# Mutating a nanobody against a rice K-box protein

The starting design was a 118-residue nanobody (VHH) modelled against a mostly helical site on a K-box domain-containing protein from Oryza. All structures and binding outcomes here were predicted by computation, and none was measured.

Target: MVTGREEEGRHHRVEEATEKEMVIAVDTNDKEGKATMLDDEKAILEQQIVTETARLEELRRINRKLEIKLIVCDLMSGRRNNLDDLSVDILEDVQMAIVKHRLEIRKRIKELRSMDSSKPT

Starting nanobody: QVQLQESGGGLVQAGGSLRLSCAASGTIFSIYTMGWYRQAPGKERELVAGIDDDGATNYADSVKSRFTISRDNAKNTVYLQMNSLKPEDTAVYYCAARLFGSPGTRYWGQGTQVTVSS

The predicted pose of the binder on its target:
């Protein structure tokens, strides 16, 4: 509505006249205050972008690890019976995941054997 | 973009030791799986040692117990300590970086020559 826009414009003009007095006093403070507030707001937004980007990368990292674990699980369950569609890169990741599980099992075996040996009586 | 720079190669007598270093820039180093590969003349490039973002390691059978891969995330650097070197270890050694579970692009360094004389 043009009248609504003119009322916003007239409201803007009346506020602009009152705001012009406030803007002159606030424009002197407000140049320093506005610049400081804009710098603060920019810094907050930049930090939020950094934080959210780091969160996204962490979620992507977790998801990639889960995808490899699923391949290993499918091999162990017999749901997958060959490796023909997997790239060398993925095969190396699967190999690393298997090595990690073997090491975890070996560590647990050593822990259990150590507990048995150190039992009194 | 990830940029990798190897150093520490050279000529060494059999039984000697070398430590290779690979400095990484241009990315978040801590989320990458790092690896050392080597290529001797007339042979295919082969994985020597890998270290993932959790610090888990794996080694080629031919270098197991003689070579140690490690990483320092504060310095964005991965190392390969090579002990009990043999003439068959002679190769160009390449540092590589890749995101675990993400096939396709792997970043390579320029390589560093390691020569083991008998």
């Amino acid at each position: 509505m043009v009248t609504g826009r003119e009322e916003e414009g007239r409201h803007h003009r009346v506020e602009e006249a009152t705001e012009k007095e406030m803007v002159i006093a606030v424009d002197t403070n407000d140049k320093e205050g506005k610049a400081t507030m804009l710098d603060d707001e920019k810094a907050i937004l930049e930090q939020q972008i950094v934080t959210e980007t780091a969160r996204l990368e962490e979620l992507r990292r977790i998801n990639r690890k889960l995808e490899i674990k699923l391949i290993v699980c499918d091999l162990m369950s017999g749901r997958r019976n060959n490796l023909d569609d997997l790239s060398v890169d993925i095969l190396e990741d699967v190999q690393m995941a298997i090595v990690k599980h073997r090491l975890e099992i070996r560590k647990r075996i050593k822990e259990l054997r150590s507990m048995d040996s150190s039992k009194p009586t | 973009q990830v940029q990798l720079q190897e150093s520490g190669g050279g000529l060494v007598q059999a039984g000697g030791s070398l430590r290779l270093s690979c400095a990484a820039s241009g990315t978040i180093f801590s989320i990458y799986t790092m690896g050392w590969y080597r290529q001797a003349p007339g042979k295919e490039r082969e994985l020597v040692a890998g270290i993932d973002d959790d610090g888990a390691t794996n080694y080629a059978d031919s270098v197991k117990s003689r070579f140690t891969i490690s990483r320092d995330n504060a310095k964005n650097t991965v190392y390969l300590q090579m002990n009990s070197l043999k003439p068959e270890d002679t190769a160009v050694y390449y540092c590589a970086a890749r995101l675990f579970g993400s096939p396709g692009t792997r970043y390579w360094g320029q390589g560093t020559q390691v020569t083991v004389s008998s």

Numbering is sequential along each chain, not by an antibody scheme. The nanobody's CDR2 aspartates formed salt bridges with target Arg61, Lys65 and Lys100. CDR3 lay against target Arg64 and Ile68, with its arginines reaching target Asp89, Glu92 and Asp93.

In each step, a script mutated the template, meaning the best design so far. Mutated residues always belong to the nanobody.

## 1. Leu99 to Ile, Gly101 to Phe

In CDR3, Leu99 rested on target Arg64, and the Gly101 backbone hydrogen-bonded to target Asp93. The double mutant ranked worse and had no reliable pose. Branching or added bulk may have disturbed the loop, but neither mutation was isolated.

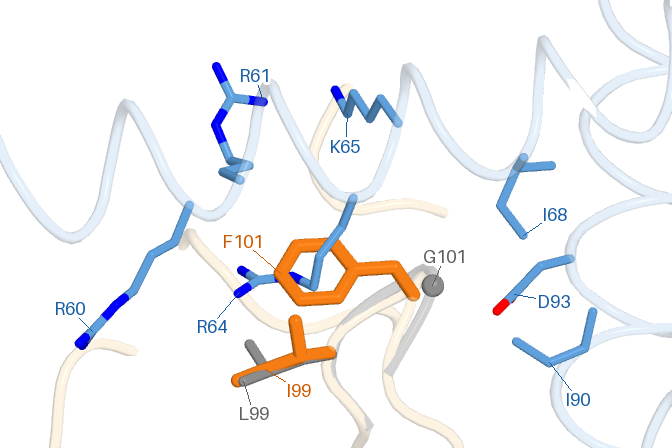
Leu99 to Ile and Gly101 to Phe overlaid on the template's pose near target Arg64 and Asp93, with old side chains gray, new ones orange and target residues blue. Throughout, dashed lines are the polar contacts of just the one model drawn; the text goes by what most predictions agree on, which may be fewer bonds.

## 2. Arg106 to Tyr

Arg106 of CDR3 formed salt bridges with target Asp89 and Glu92. Tyrosine was predicted to destabilize the complex greatly, leaving the pose uncertain. The likely reason was the loss of a positive charge facing two carboxylates.

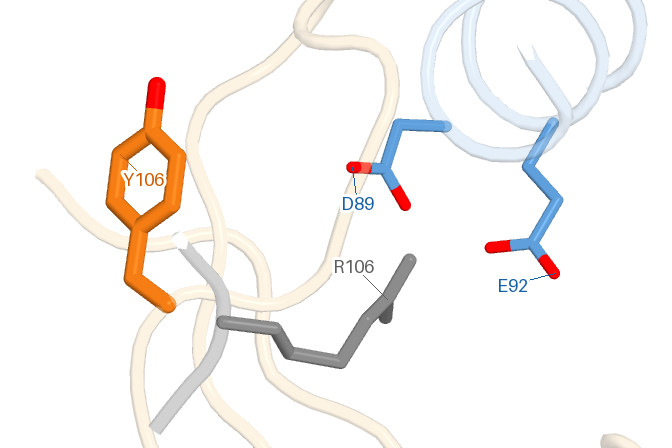
Arg106 to Tyr overlaid on the template's pose beside target Asp89 and Glu92.

## 3. Asp52 to Asn, Ala56 to Val

Both CDR2 residues met target Lys100, Asp52 through a salt bridge and Ala56 by packing. The variant was predicted to bind better and became the template.

Asn52 lay against target Met96, which nanobody Phe100 no longer touched, and Val56 covered target Met96, Val99 and Lys100. Wider nonpolar contact may have outweighed the lost salt bridge, although the two mutations cannot be credited separately.

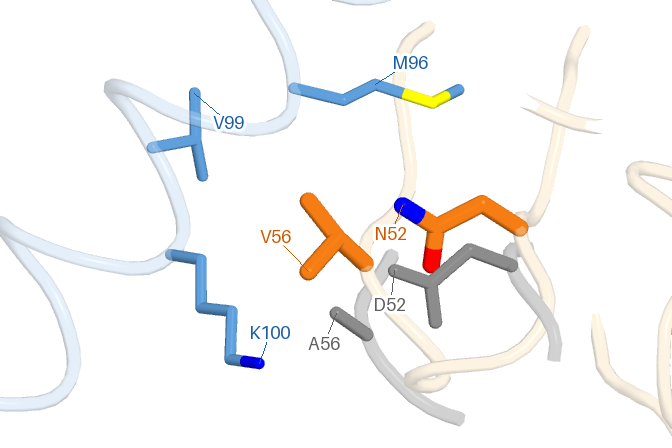
Asp52 to Asn and Ala56 to Val with target Met96, Val99 and Lys100.

## 4. Asp54 to Lys, Phe100 to Tyr, Gly101 to Ser

Asp54 of CDR2 paired with target Lys65 and Lys100. In CDR3, Phe100 leaned on target Lys65, Ile68 and Asp93, while the backbones of Phe100 and Gly101 bonded to target Arg64 and Asp93, respectively.

This combination was far inferior by the score and could not be placed reliably. Repulsion between the new lysine and the target lysines was plausible, but the other mutations may have contributed.

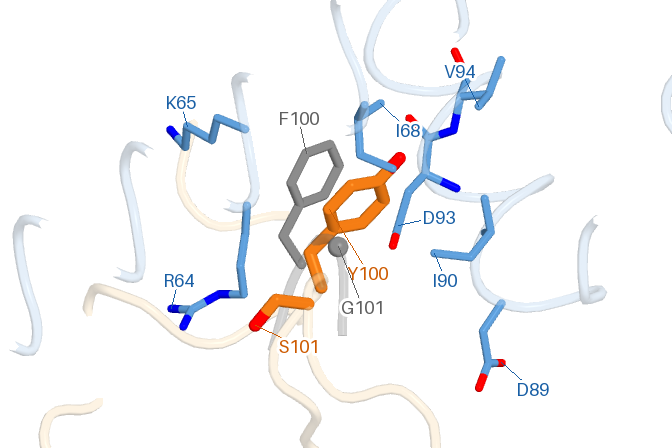
Phe100 to Tyr and Gly101 to Ser overlaid on the template's pose near target Arg64, Lys65, Ile68 and Asp93.

## 5. Phe100 to Asn, Gly101 to Ala

The Phe100 ring covered target Lys65, Ile68 and Asp93, next to the backbone bond from Gly101 to Asp93. The pair was predicted to diminish binding.

Asn100 only grazed target Arg64, and Ala101 met target Ile90. Contacts appeared in CDR1, but nanobody Leu99, Pro103 and Gly104 lost theirs. A small polar residue may have replaced the ring poorly, though the alanine could also have shifted the loop.

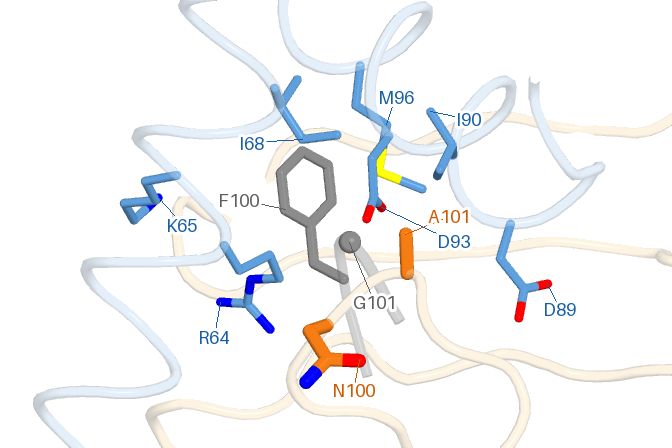
Phe100 to Asn and Gly101 to Ala near target Arg64, Ile68, Ile90 and Asp93.

## 6. Gly104 to Lys

The backbone of Gly104, in CDR3, hydrogen-bonded to target Asp89. Lysine ranked far worse and yielded no dependable pose. Its charge should have suited aspartate, so limited room or a need for glycine's backbone flexibility was the likelier cause.

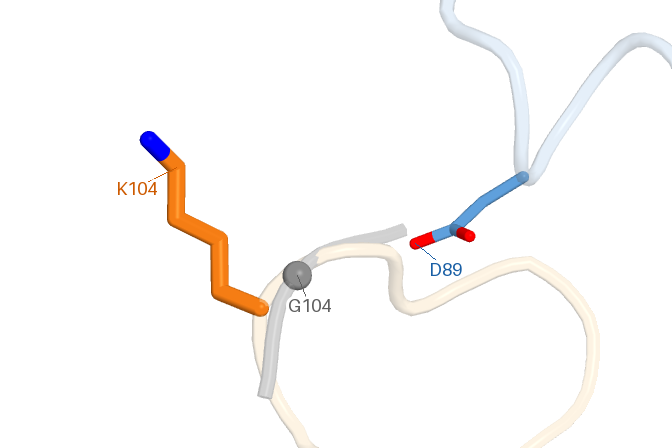
Gly104 to Lys overlaid on the template's pose beside target Asp89.

## 7. Thr33 to Ser, Gly50 to Leu, Gly104 to Leu

Thr33 of CDR1 and Gly50 of CDR2 only brushed target Met96, while Gly104 bonded to target Asp89. Predicted binding was much worse, and the pose was unresolved. This agreed with an intolerance of side chains at position 104, without excluding harm from the other mutations.

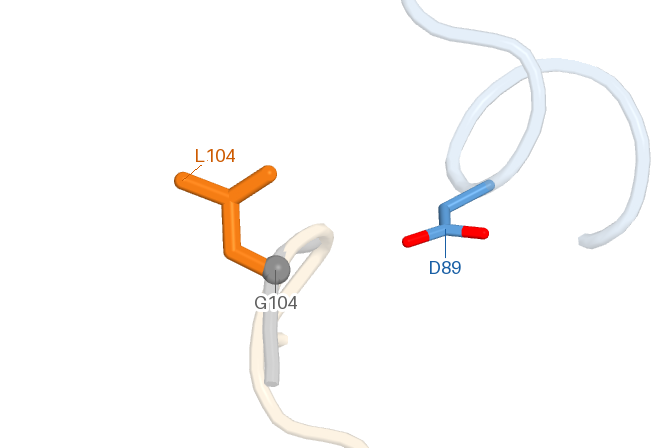
Gly104 to Leu overlaid on the template's pose beside target Asp89.

## 8. Phe100 to Ile

Phe100 packed against target Lys65, Ile68 and Asp93, with a backbone bond to target Arg64. Isoleucine ranked about the same, and the template was retained.

Ile100 preserved all of these contacts, although nanobody Ile31 left target Glu57. Nonpolar bulk apparently sufficed here without an aromatic ring.

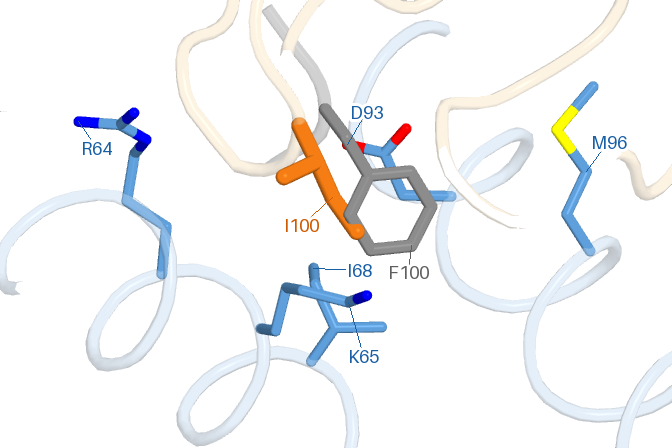
Phe100 to Ile with target Arg64, Lys65, Ile68 and Asp93.

## 9. Gly101 to Ser

Gly101 touched target Asp93 through its backbone hydrogen bond. On its own, serine was predicted to destabilize the complex.

Ser101 lay against target Arg60 and Arg61 instead, and nanobody Leu99 left target Arg64. Despite some gains elsewhere, the short side chain seemingly offered too little to repay the lost bond.

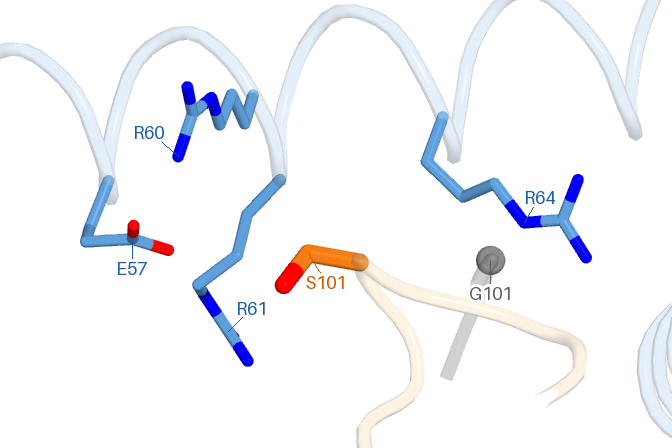
Gly101 to Ser, with the old nanobody overlaid on the new pose, near target Glu57, Arg60 and Arg61.

## 10. Ser102 to Tyr

Ser102 of CDR3 made only marginal contact with target Arg64 and Asp93. The tyrosine variant was predicted to bind far worse and had no trustworthy pose. The serine's sparse contacts did not explain this, although a large ring might have crowded the loop.

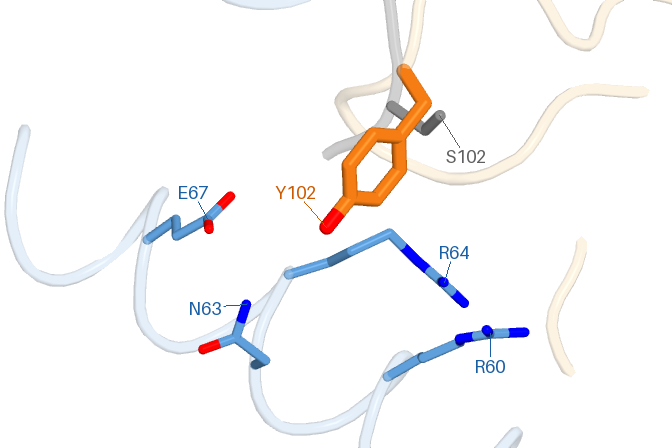
Ser102 to Tyr overlaid on the template's pose near target Arg60, Asn63, Arg64 and Glu67.

## 11. Gly101 to Leu

Gly101 still supplied the backbone bond to target Asp93. With leucine, the design ranked far worse and could not be positioned with confidence. A branched, nonpolar side chain probably fitted these highly charged surroundings poorly.

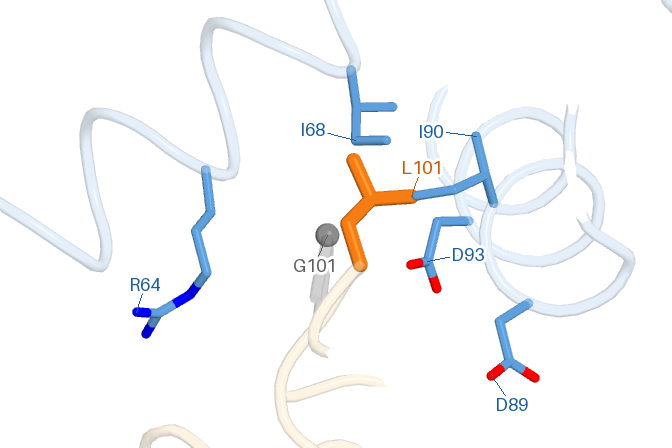
Gly101 to Leu overlaid on the template's pose near target Arg64, Ile90 and Asp93.

## 12. Asp54 to Gly

Asp54 formed salt bridges with target Lys65 and Lys100. Removing its side chain was predicted to diminish binding sharply.

Gly54 made no lasting contact, and nanobody Ile31 and Leu99 also lost packing. The carboxylate therefore appeared to anchor CDR2 to the target's basic patch.

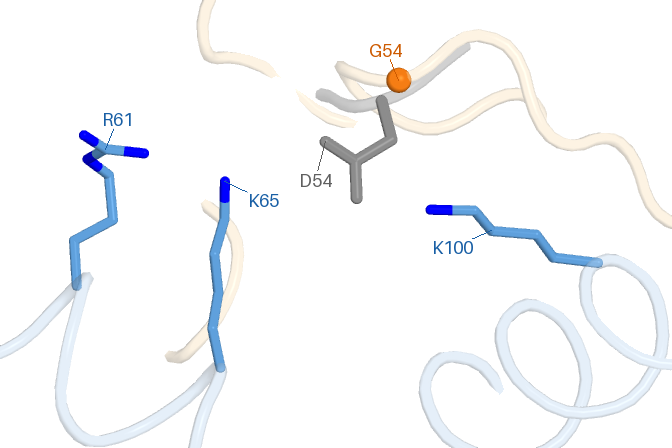
Asp54 to Gly with target Arg61, Lys65 and Lys100.

## 13. Asn58 to Ile

Asn58 of CDR2 rested on target Met96. The isoleucine variant was superior by the score and became the template.

Ile58 spanned target Glu92, Gln95 and Met96. Framework Tyr37 hydrogen-bonded to Glu92, framework Leu47 packed against it, and nanobody Phe100 regained Met96. Isoleucine probably suited both the methionine and the aliphatic stems of its polar neighbours.

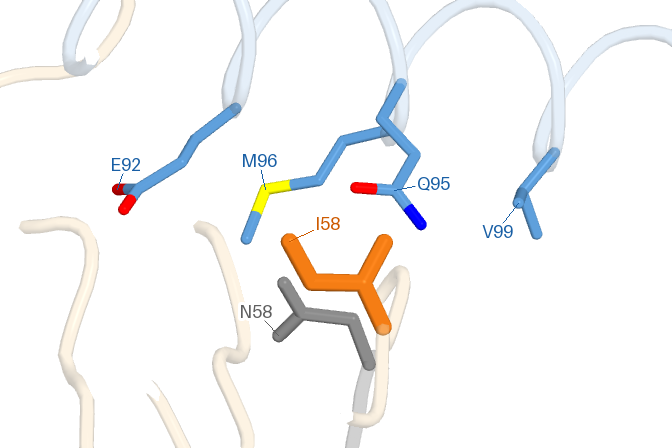
Asn58 to Ile with target Glu92, Gln95, Met96 and Val99.

## 14. Thr57 to Ala, Phe100 to Ile, Gly101 to Gln

Thr57 of CDR2 scarcely reached target Val99. Phe100 contacted target Arg64, Lys65, Ile68, Asp93 and Met96, and Gly101 bonded to Asp93. Together the mutations were predicted to boost binding, and all three were carried forward.

Ala57 remained peripheral, and Ile100 packed against target Arg64, Lys65 and Asp93. Gln101 hydrogen-bonded to target Glu57 and lay along target Arg60 and Arg61. Nanobody Pro103 moved from target Ile90 to Arg64, replacing Leu99 there, and nanobody Arg98 gained a salt bridge with target Glu92.

Glutamine may have combined reach and polarity in a way that serine, alanine, leucine and phenylalanine could not, but it was not tested alone.

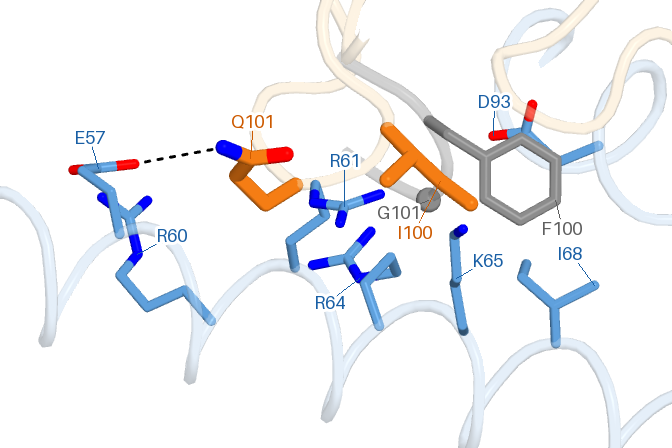
Phe100 to Ile and Gly101 to Gln with target Glu57, Arg60, Arg61, Arg64, Lys65 and Asp93.

## 15. Gly104 to Val

Gly104 retained its backbone bond to target Asp89. Valine was inferior by the score. It packed against Asp89 without that bond, again suggesting that glycine best allowed the backbone's close approach.

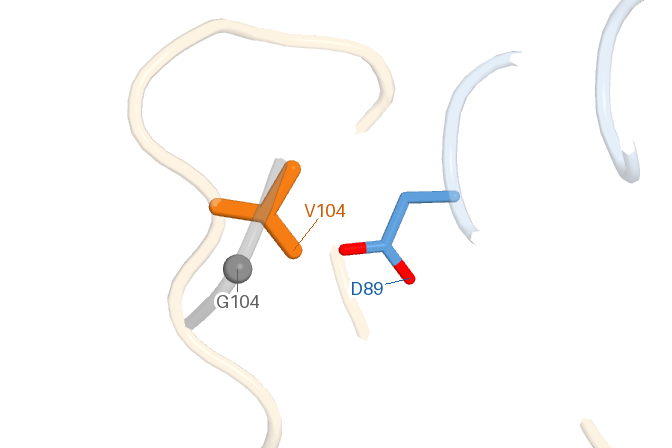
Gly104 to Val beside target Asp89.

## 16. Ile31 to Glu, Asn52 to Asp, Arg106 to Ser

Ile31 of CDR1 lay on target Arg61, Asn52 touched target Met96, and Arg106 paired with target Asp89 and Glu92. The triple mutant was predicted to destabilize the complex severely, and no credible pose emerged. Losing the arginine was a likely contributor, given step 2, but its share could not be separated.

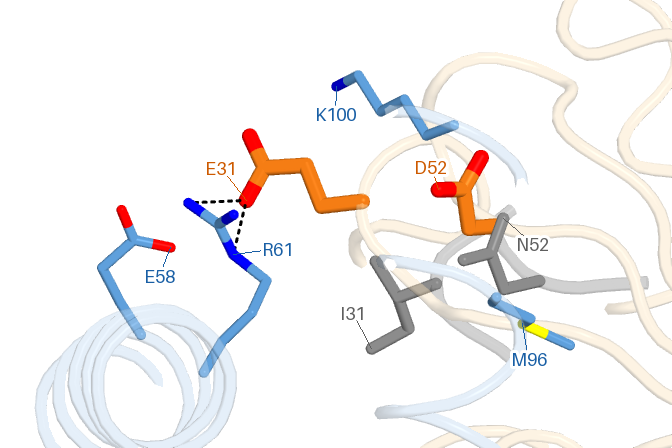
Ile31 to Glu and Asn52 to Asp overlaid on the template's pose near target Glu58, Arg61, Met96 and Lys100.

## 17. Ser102 to Glu

In this template, Ser102 had no persistent target contact. Glutamate left predicted binding essentially unchanged and was not adopted.

Glu102 sat near the like-charged target Glu57, while nanobody Gln101 gained a backbone bond to target Arg60. These effects may have cancelled.

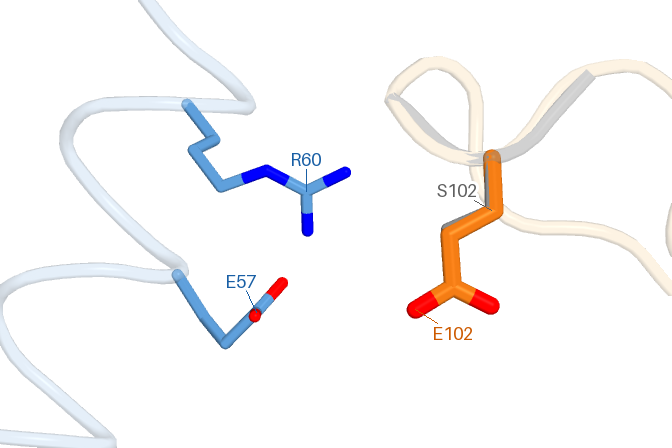
Ser102 to Glu near target Glu57 and Arg60.

## The best design and the target's preferences

The best design came from step 14. It ranked far better than the start and had a confidently predicted interface. It carried Asp52 to Asn, Ala56 to Val, Thr57 to Ala, Asn58 to Ile, Phe100 to Ile and Gly101 to Gln.

Final nanobody: QVQLQESGGGLVQAGGSLRLSCAASGTIFSIYTMGWYRQAPGKERELVAGINDDGVAIYADSVKSRFTISRDNAKNTVYLQMNSLKPEDTAVYYCAARLIQSPGTRYWGQGTQVTVSS

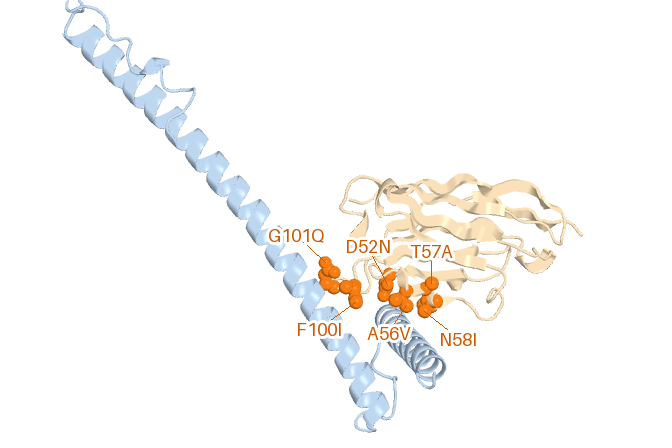
The whole final complex, with the target pale blue, the nanobody pale orange and side chains that differ from the start as orange spheres.

The predictions favored nonpolar packing flanked by complementary charges. Nanobody Val56 and Ile58, with Asn52 alongside, covered the surface around target Met96. Nanobody Asp53 and Asp54 met target Arg61, Lys65 and Lys100, while nanobody Arg98 and Arg106 met target Asp89, Glu92 and Asp93. Of these four charged residues, only Asp54 and Arg106 were tested by mutation.

In CDR3, the predictions favored glycine at position 104 and accepted either phenylalanine or isoleucine at 100. Glutamine at 101, reaching target Glu57, was supported only in combination. They argued against removing the charge at 54 or 106, adding a side chain at 104, placing serine or leucine at 101, and placing tyrosine at 102.